A tyrosine in a short loop, flanked by helical leucine and isoleucine residues, was the most distinctive feature of the site addressed on the molybdopterin synthase sulfur carrier subunit from Rhabditina. Several acidic side chains surrounded this largely hydrophobic patch. The binder was an antibody Fv, with heavy and light chains each numbered sequentially. All structures and effects on binding were computed rather than measured.

Target sequence: MATPVEIRVRFFGKARELMACEETRATIPNTMSYQELKNLIFHELYIDLESIESACILAVDHTYLSDHSTVSLRPYSEVAIIPPLSGG

Starting design: VH: EVQLVQSGPEVKKPGASIKVSCRASGYTFTSGSMTWVRQAPGQGLEWMGWIIPKFGLTNSAQKFQGRVTMTTDTSTSTAYMEVRSLRSDDTAVYYCARRSSSKESSSPFQYWGQGTLVTVSS VL: DIVMTQSPLSLPVTLGQPASISCRSSRGSLDEDVISSLNWFQQRPGQSPRRLIHNVLPDRSGVPDRFSGSGSRTDFTLKISRVEAEDVGVYYCMQTYLLLITFGQGTKVEIK

Here is the predicted structure of the unmutated complex.
């Protein structure tokens, strides 16, 4: 079992609008797959964002994640929830 | 087909502990999370906390921090909620409800247990 | 932390007539379209709560068409277009905000 760490969660665009919040904190495991992180964010922690999950990508400490990544988090790592840019 | 079946009613004395169980069936237990809500007689619904079985992660309402412990047993698909140092104002019906499922969209709070009456009296 | 305020707390209704319950959230909103964050539950006497409205939208199955939700930002409404005897019970709004869950005080609906 990975060790829990406190991270910063930032909401951009439509995610920020839905959450009415720019940044919050959460305690989550420090190691997981990218898909596990997406499930945790959209289906466990911030379930009101489920409707935009398929359109969002996640970034950790300003680095976009790939589907095959293992996510490693440090205390106060930034997890950004980024919906698509309009006009595209 | 999703069912949440809770343990039976209990009578406790002040200062004791209670552990209410909630056995889940009809879905993959680790693909969702569980919330606990209580309702004192004649009163409204009060959120206590939630647990994510896959990671053992919990969050509790500030009022209950330090007195409430939520756990799961994934081998039996059962969630547990324990309240320690019971007081008379802990008398309530305690409910489990499925908070989410990664396998089923629009599922939050769709399924509730039948409730467990816990009476705290001397 | 969010405070959910329901109005009225007691609502006597006449069979066949419309009824309306209000819920106000203390949570601020950056967008008028943040109406999808509010849920409504019905609790009939002696029963567990039942979800009627998920993120302002009617629940997909088992919920009669006479129930509808509306609202935006901080002000939300549950409407019953024609009240039936089976609608007696207590109605709760609920909102999730970040990692917290908050219920309104409840609105008791009675036939009279």
């Amino acid at each position: 079992m990975a060790t829990p760490v406190e991270i910063r969660v930032r909401f951009f665009g439509k995610a920020r609008e839905l959450m009415a919040c720019e940044e919050t904190r959460a305690t989550i495991p420090n190691t997981m797959s990218y898909q596990e992180l997406k499930n945790l964010i959209f289906h466990e922690l911030y379930i009101d964002l489920e409707s935009i999950e398929s359109a969002c990508i996640l970034a950790v400490d300003h680095t976009y994640l790939s589907d095959h990544s293992t996510v490693s988090l440090r205390p106060y790592s930034e997890v950004a929830i980024i919906p698509p840019l309009s006009g595209g | 087909e999703v069912q949440l079946v809770q343990s039976g009613p209990e009578v406790k004395k002040p200062g004791a502990s209670i552990k209410v169980s909630c056995r889940a069936s009809g879905y993959t237990f680790t693909s969702g999370s569980m919330t606990w809500v209580r309702q004192a007689p004649g009163q409204g619904l009060e959120w206590m906390g939630w647990i994510i079985p896959k990671f053992g992660l919990t969050n509790s309402a500030q009022k209950f921090q330090g007195r409430v412990t939520m756990t799961t047993d994934t081998s039996t698909s059962t969630a547990y909620m324990e309240v320690r140092s019971l007081r008379s104002d802990d008398t309530a019906v305690y409910y489990c409800a499925r908070r989410s499922s990664s396998k089923e969209s629009s599922s939050p709070f769709q399924y509730w247990g039948q409730g467990t009456l816990v009476t705290v009296s001397s | 932390d969010i405070v959910m305020t329901q109005s009225p707390l007691s609502l006597p209704v006449t069979l066949g007539q419309p009824a309306s319950i209000s819920c106000r959230s203390s949570r601020g909103s950056l967008d008028e379209d943040v109406i999808s964050s509010l849920n409504w539950f019905q609790q009939r006497p002696g029963q567990s709560p039942r979800r009627l409205i998920h993120n302002v939208l009617p629940d997909r199955s088992g919920v009669p068409d006479r129930f509808s939700g509306s609202g935006s930002r901080t002000d939300f409404t549950l409407k019953i277009s024609r009240v039936e005897a089976e609608d007696v019970g207590v109605y709760y709004c609920m909102q999730t905000y970040l990692l917290l869950i908050t219920f309104g005080q409840g609105t008791k609906v009675e036939i009279k």

In the starting model, light CDR-L3 lay against that tyrosine, target Tyr46, while heavy CDR-H2 covered target Pro29, Leu40 and Leu45. Each variant was built from and compared with the working design, the best obtained up to that point.

## Variant 1: heavy Ile52

Introducing heavy Ile52Pro brought a large decline in predicted binding. The CDR-H2 isoleucine had packed against target Glu44, whereas the variant could not be placed reliably on the target. Proline restricts the backbone and lacks an amide hydrogen, so it may have distorted the loop. The mutation was discarded.

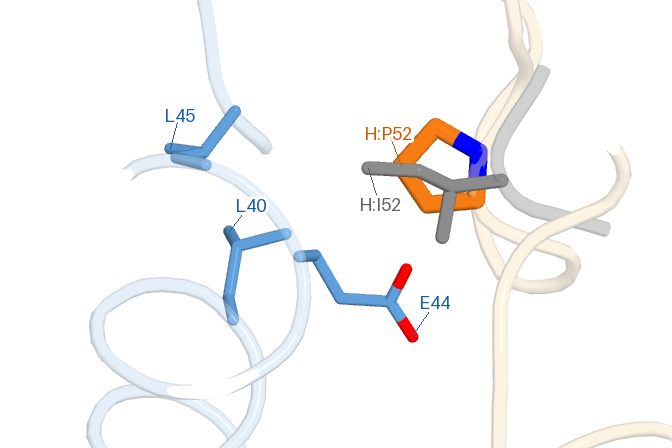
Heavy Ile52Pro near target Leu40, Glu44 and Leu45, with the old side chain gray, the new one orange and target residues blue. Only one of the repeated predictions is pictured each time, with dashes for its possible hydrogen bonds; the text counts only contacts that most of the models share.

## Variant 2: heavy Arg99

Predicted affinity after heavy Arg99Val stood far below that of the working design. This CDR-H3 arginine had hydrogen-bonded to the backbone of target Glu44 and Leu45. Valine's short, nonpolar side chain cannot donate such bonds, which probably explained why no dependable complex emerged. Arginine was retained.

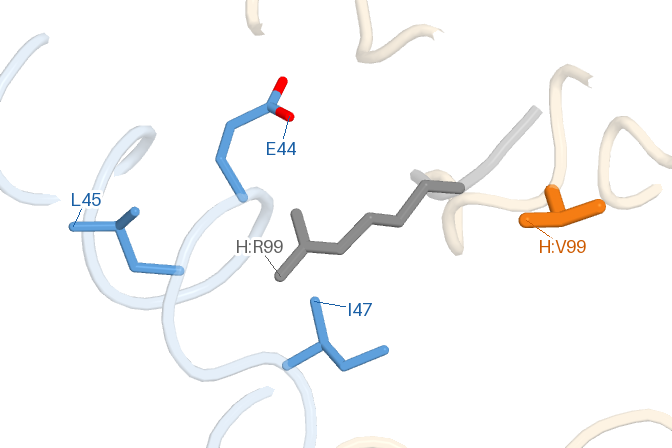
Heavy Arg99Val near target Glu44, Leu45 and Ile47.

## Variant 3: heavy Ser105

Bearing heavy Ser105Thr, the binder was predicted to bind with essentially unchanged strength. The CDR-H3 serine had only grazed target Glu50, and threonine made no lasting contact, suggesting a peripheral position. Light Tyr97 gained a hydrogen bond to the backbone of target Met19, but the variant was not adopted.

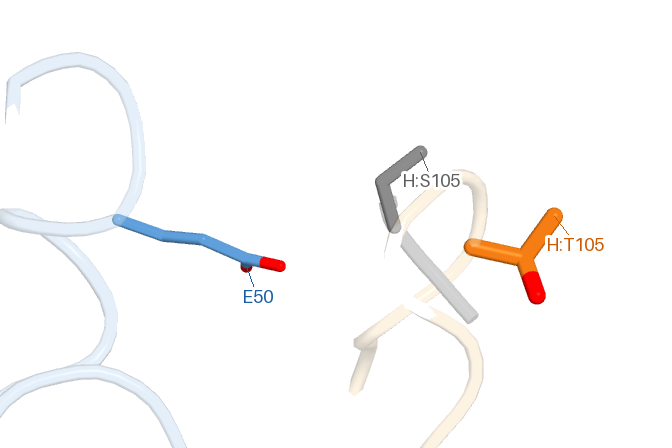
Heavy Ser105Thr near target Glu50.

## Variant 4: both chains

The variant combining heavy Phe55Ile/Ser102Asn with light Ser36Val/Leu98Phe greatly underperformed the working design in modelled binding and was dropped. Heavy Phe55 had rested on target Pro29 and Leu40, and light Leu98 on target Phe11, Cys21, Thr24 and Tyr46; the serines had made little or no contact. No credible binding geometry remained, and this variant alone could not apportion the loss.

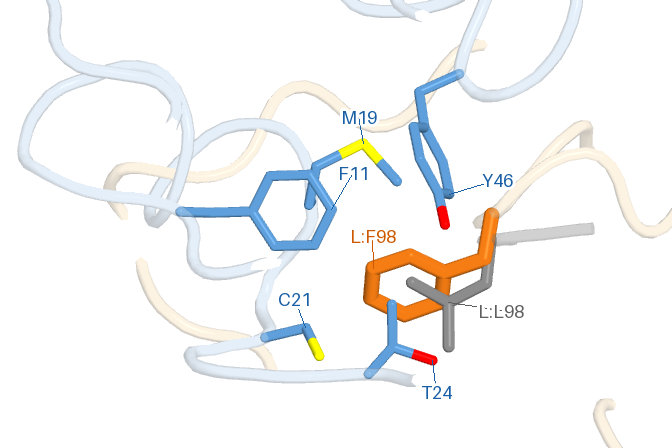
Light Leu98Phe, overlaid on the earlier design's pose, near target Phe11, Cys21, Thr24 and Tyr46.

## Variant 5: heavy Phe55

Introducing heavy Phe55Ala produced a steep fall in predicted binding. Alanine removed the CDR-H2 ring that had covered target Pro29 and Leu40, and the position of the Fv became uncertain. A methyl group was presumably too small for this hydrophobic surface, and phenylalanine was kept.

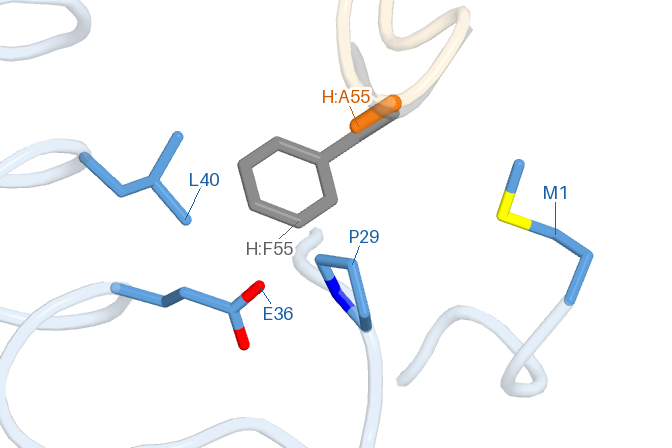
Heavy Phe55Ala, overlaid on the earlier design's pose, near target Pro29, Glu36 and Leu40.

## Variant 6: light Leu98

Computed affinity after light Leu98Phe alone fell far below that of the working design. The CDR-L3 leucine had fitted among target Phe11, Cys21, Thr24 and Tyr46, where a rigid ring was probably too bulky. No reliable complex formed, so this rejected mutation could by itself have accounted for variant 4.

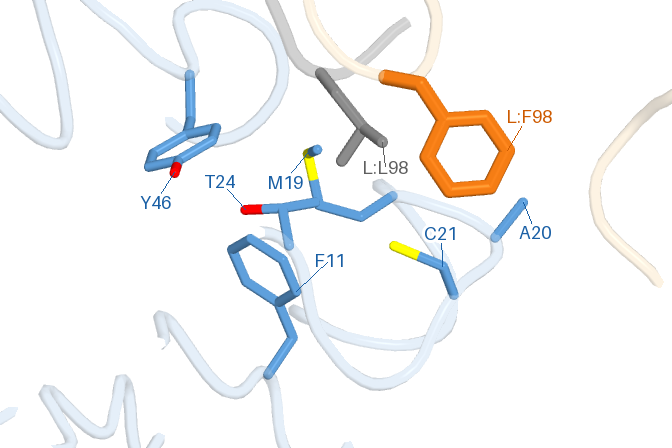
Light Leu98Phe among target Phe11, Cys21, Thr24 and Tyr46.

## Variant 7: heavy Phe55

With heavy Phe55Leu, the binder was expected to bind much less strongly. Leucine preserved hydrophobicity yet gave no trustworthy placement, suggesting that target Pro29 and Leu40 required a broad aromatic face, which stacks well against proline. The working design was unchanged.

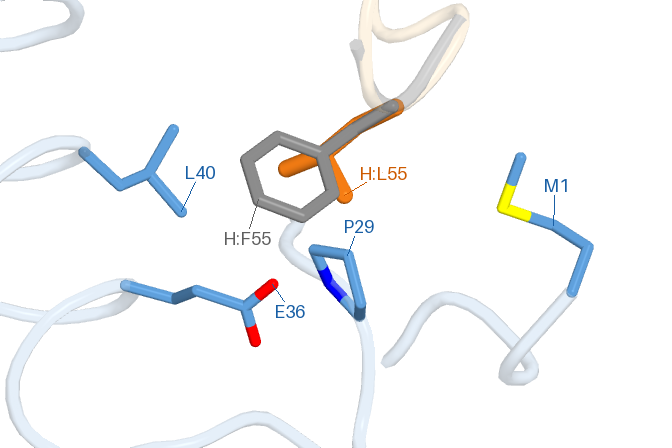
Heavy Phe55Leu, overlaid on the earlier design's pose, near target Pro29, Glu36 and Leu40.

## Variant 8: light Tyr97

The light Tyr97Asn variant's predicted binding paralleled that of the working design. The CDR-L3 tyrosine had brushed target Met19, Ala20 and Cys21, and asparagine brushed only Met19. The ring apparently contributed little, but its replacement offered no advantage and was not kept.

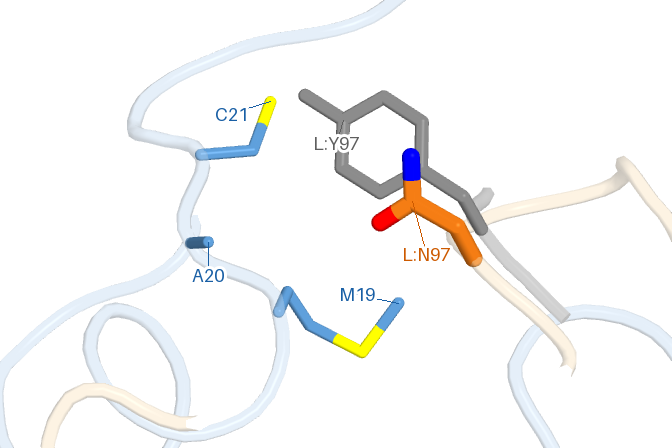
Light Tyr97Asn near target Met19, Ala20 and Cys21.

## Variant 9: light Leu98

Introducing light Leu98Trp caused a large decline in modelled binding. Leucine's fit against target Phe11, Cys21, Thr24 and Tyr46 gave way to an unresolved binding mode. As with phenylalanine, the likely cause was lack of room, and leucine stayed.

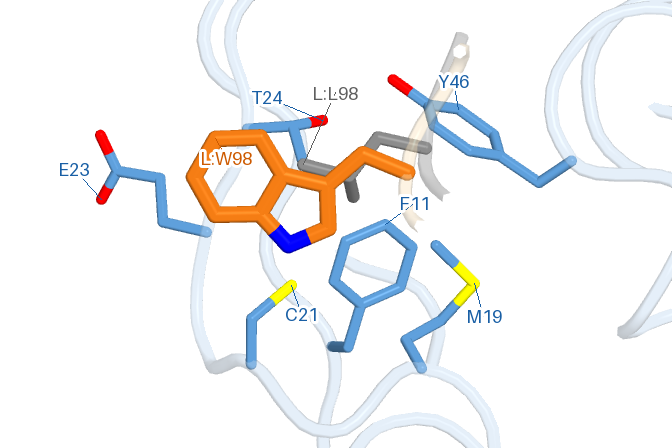
Light Leu98Trp among target Phe11, Cys21, Thr24 and Tyr46.

## Variant 10: CDR-H2 and CDR-L1

Predicted affinity after heavy Ile52Leu/Lys54Arg/Phe55Leu and light Asp31Glu lay far below that of the working design. Besides the packing of heavy Ile52 and Phe55, these mutations touched salt bridges from heavy Lys54 to target Glu36 and from light Asp31 to target Lys14. Although both charges were conserved, no convincing complex resulted. Phe55Leu had been damaging alone, so the other mutations could not be judged. All were discarded.

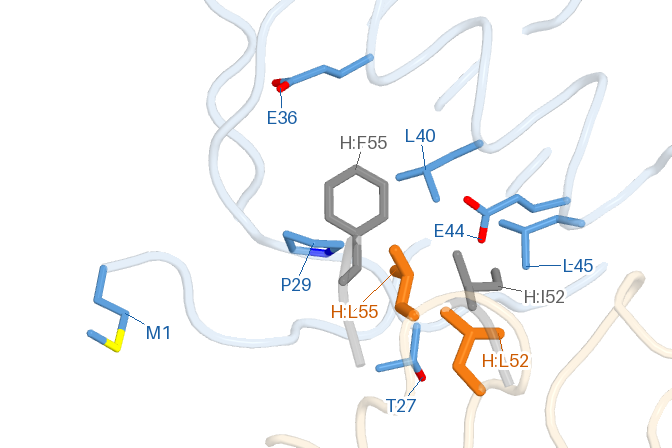
Heavy Phe55Leu and Ile52Leu near target Pro29, Leu40, Glu44 and Leu45.

## Variant 11: light Asn55

Bearing light Asn55Ser, the binder was predicted to bind more strongly, and it became the working design. Neither residue at this CDR-L2 position made steady contact, so the effect was presumably indirect. Elsewhere, light Asp31 packed against target Leu18, the backbone of light Ser37 hydrogen-bonded to target Asp48, and light Tyr97 bonded to the backbone of target Met19. Heavy Pro108 lost its contact with target Ile47.

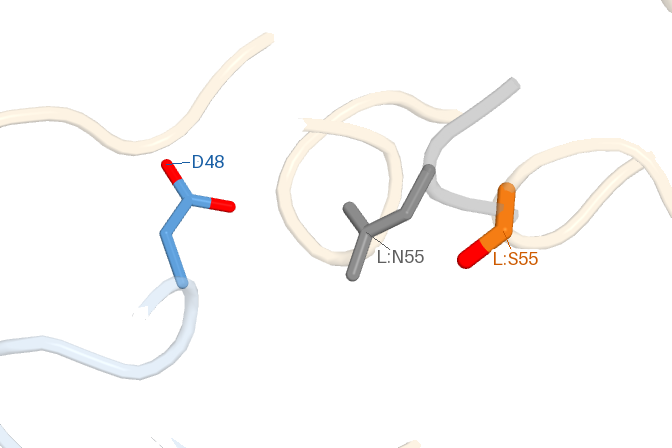
Light Asn55Ser with target Asp48.

## Variant 12: heavy Phe55

The heavy Phe55Tyr variant roughly matched the working design in computed binding and was not adopted. Tyrosine still covered target Pro29 and Leu40, supporting the inferred need for a ring. It lacked the contact that phenylalanine now made with target Glu36, while heavy Ile52 left target Glu44 and light Asp33 lost a salt bridge to target Lys14, all at little apparent cost.

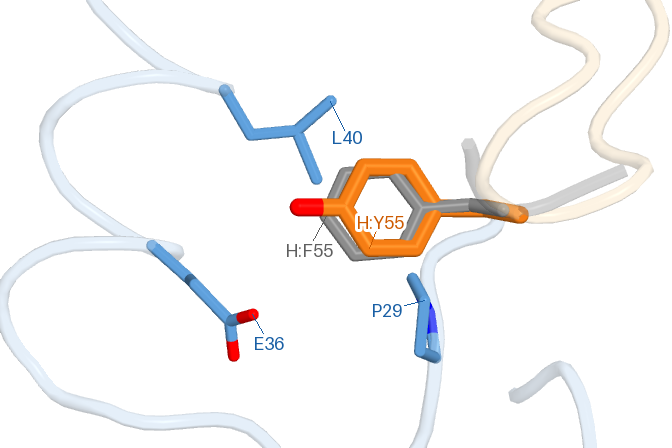
Heavy Phe55Tyr near target Pro29, Glu36 and Leu40.

## Variant 13: light Leu99

Introducing light Leu99Gln improved predicted binding, and the mutation was carried forward. The CDR-L3 leucine had packed against target Ala26, Leu45 and Tyr46. Glutamine still packed on Leu45 while adding a main-chain hydrogen bond with it and another hydrogen bond to Tyr46. Its aliphatic stem and polar tip probably suited this mixed surface. Heavy Ser33 also bonded to target Glu44 and heavy Leu57 reached target Pro4, although light Leu98 lost contact with target Cys21.

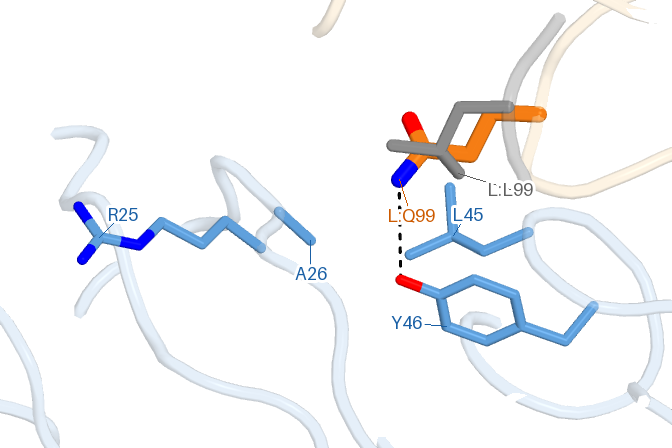
Light Leu99Gln near target Ala26, Leu45 and Tyr46.

## Variant 14: CDR-H3 and CDR-L1

Modelled affinity after heavy Arg99Tyr/Ser102Gln and light Val34Leu/Ser37Tyr stood far below that of the working design. Heavy Tyr99 merely packed on target Glu44, where arginine had supplied a salt bridge and a hydrogen bond to the backbone. Light Tyr37 likewise traded a hydrogen bond to target Asp48 for packing. Light Leu34 lost valine's contact with target Leu18, and heavy position 102 remained unengaged. Lost polar bonds to acidic residues were a plausible cause, though no mutation was isolated. The variant was rejected.

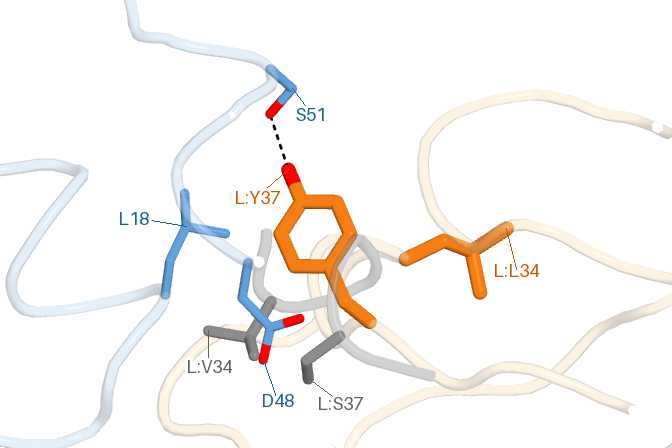
Light Ser37Tyr and Val34Leu near target Leu18, Asp48 and Ser51, with the old binder overlaid on the new pose.

## Variant 15: CDR-H1, CDR-L1 and CDR-L3

Carrying heavy Ser33Gly and light Ser36Gly/Ser37Asn/Tyr97Lys, the binder was predicted to bind more strongly and became the working design. Light Tyr97 had packed on and hydrogen-bonded to target Met19. Lysine instead lay along Met19 and Ala20, bonded to the Leu18 backbone and formed a salt bridge with Asp48. Light Asn37 packed on target Asp48 and bonded to its backbone, heavy Gly33 preserved a bond to target Glu44 through its own main chain, and light Gly36 gave up only marginal contacts.

Heavy Ser100, Ser102 and Pro108 engaged target His43, Asn39 and Ile47, respectively, while losses included the salt bridge of heavy Arg99. The new charge pair may have helped, but the gain could be assigned only to the whole set.

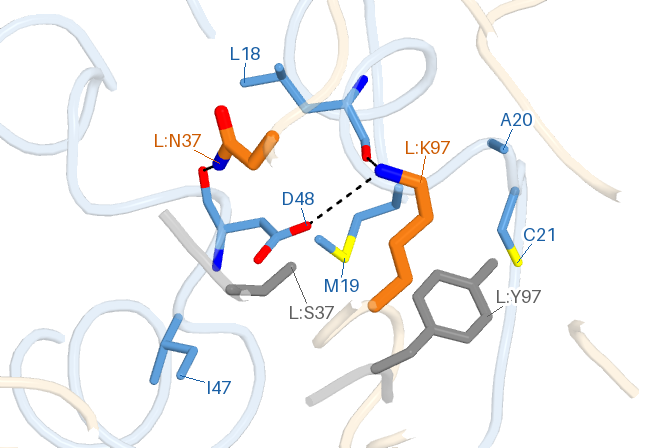
Light Tyr97Lys and Ser37Asn near target Leu18, Met19, Ala20 and Asp48.

## Variant 16: CDR-H2, CDR-H3 and CDR-L1

The variant with heavy Ile52Met/Ser100Ala/Ser102Thr and light Ser29His greatly underperformed the working design in predicted binding and was discarded. Heavy Met52 extended its packing from target Glu44 to Leu40 and Leu45. However, heavy Ala100 lacked the hydroxyl that had bonded to the target His43 backbone, and heavy Thr102 no longer touched target Asn39 or His43. Light His29 shifted from target Glu17 to Leu18, and light Leu30 and Asp31 lost their backbone bonds to Glu17. Heavy Ser106 also released target Glu50. Together, these losses probably outweighed the added packing.

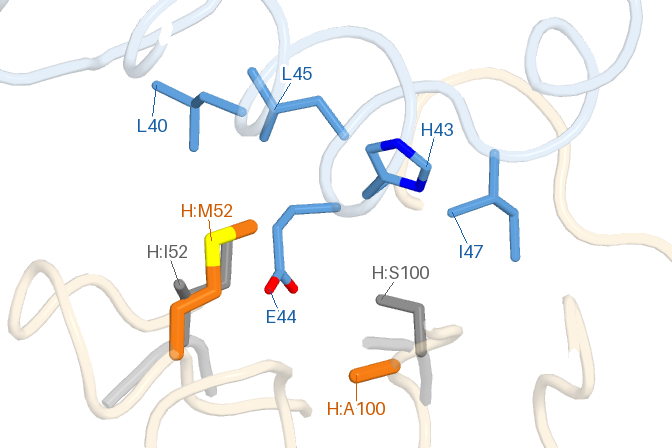
Heavy Ile52Met and Ser100Ala near target Leu40, His43, Glu44 and Leu45.

## The resulting design

Variant 15 was the best overall, with a confidently modelled interface and far stronger predicted binding than the start. It carried heavy Ser33Gly and light Ser36Gly/Ser37Asn/Asn55Ser/Tyr97Lys/Leu99Gln.

Final design: VH: EVQLVQSGPEVKKPGASIKVSCRASGYTFTSGGMTWVRQAPGQGLEWMGWIIPKFGLTNSAQKFQGRVTMTTDTSTSTAYMEVRSLRSDDTAVYYCARRSSSKESSSPFQYWGQGTLVTVSS VL: DIVMTQSPLSLPVTLGQPASISCRSSRGSLDEDVIGNLNWFQQRPGQSPRRLIHSVLPDRSGVPDRFSGSGSRTDFTLKISRVEAEDVGVYYCMQTKLQLITFGQGTKVEIK

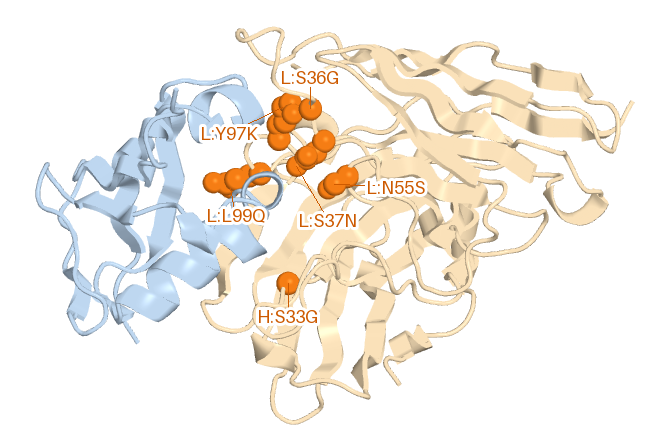
The final complex, with the target pale blue, the binder pale orange and side chains differing from the start as orange spheres.

The predictions favored an aromatic ring at heavy 55 over target Pro29 and Leu40, leucine at light 98 beside target Phe11 and Thr24, and isoleucine over proline at heavy 52. Around these hydrophobic anchors they favored hydrogen bonding, with arginine at heavy 99 for the target Glu44 backbone and glutamine at light 99 for target Leu45 and Tyr46. Serine at light 55 was preferred without direct contact. Evidence from combined mutations alone supported lysine at light 97 and asparagine at light 37 beside target Asp48, and serines at heavy 100 and light 29 for target His43 and Glu17. The changes to avoid were aliphatic residues at heavy 55, aromatic bulk at light 98, and the exchange of polar bonds to this acidic site for packing alone.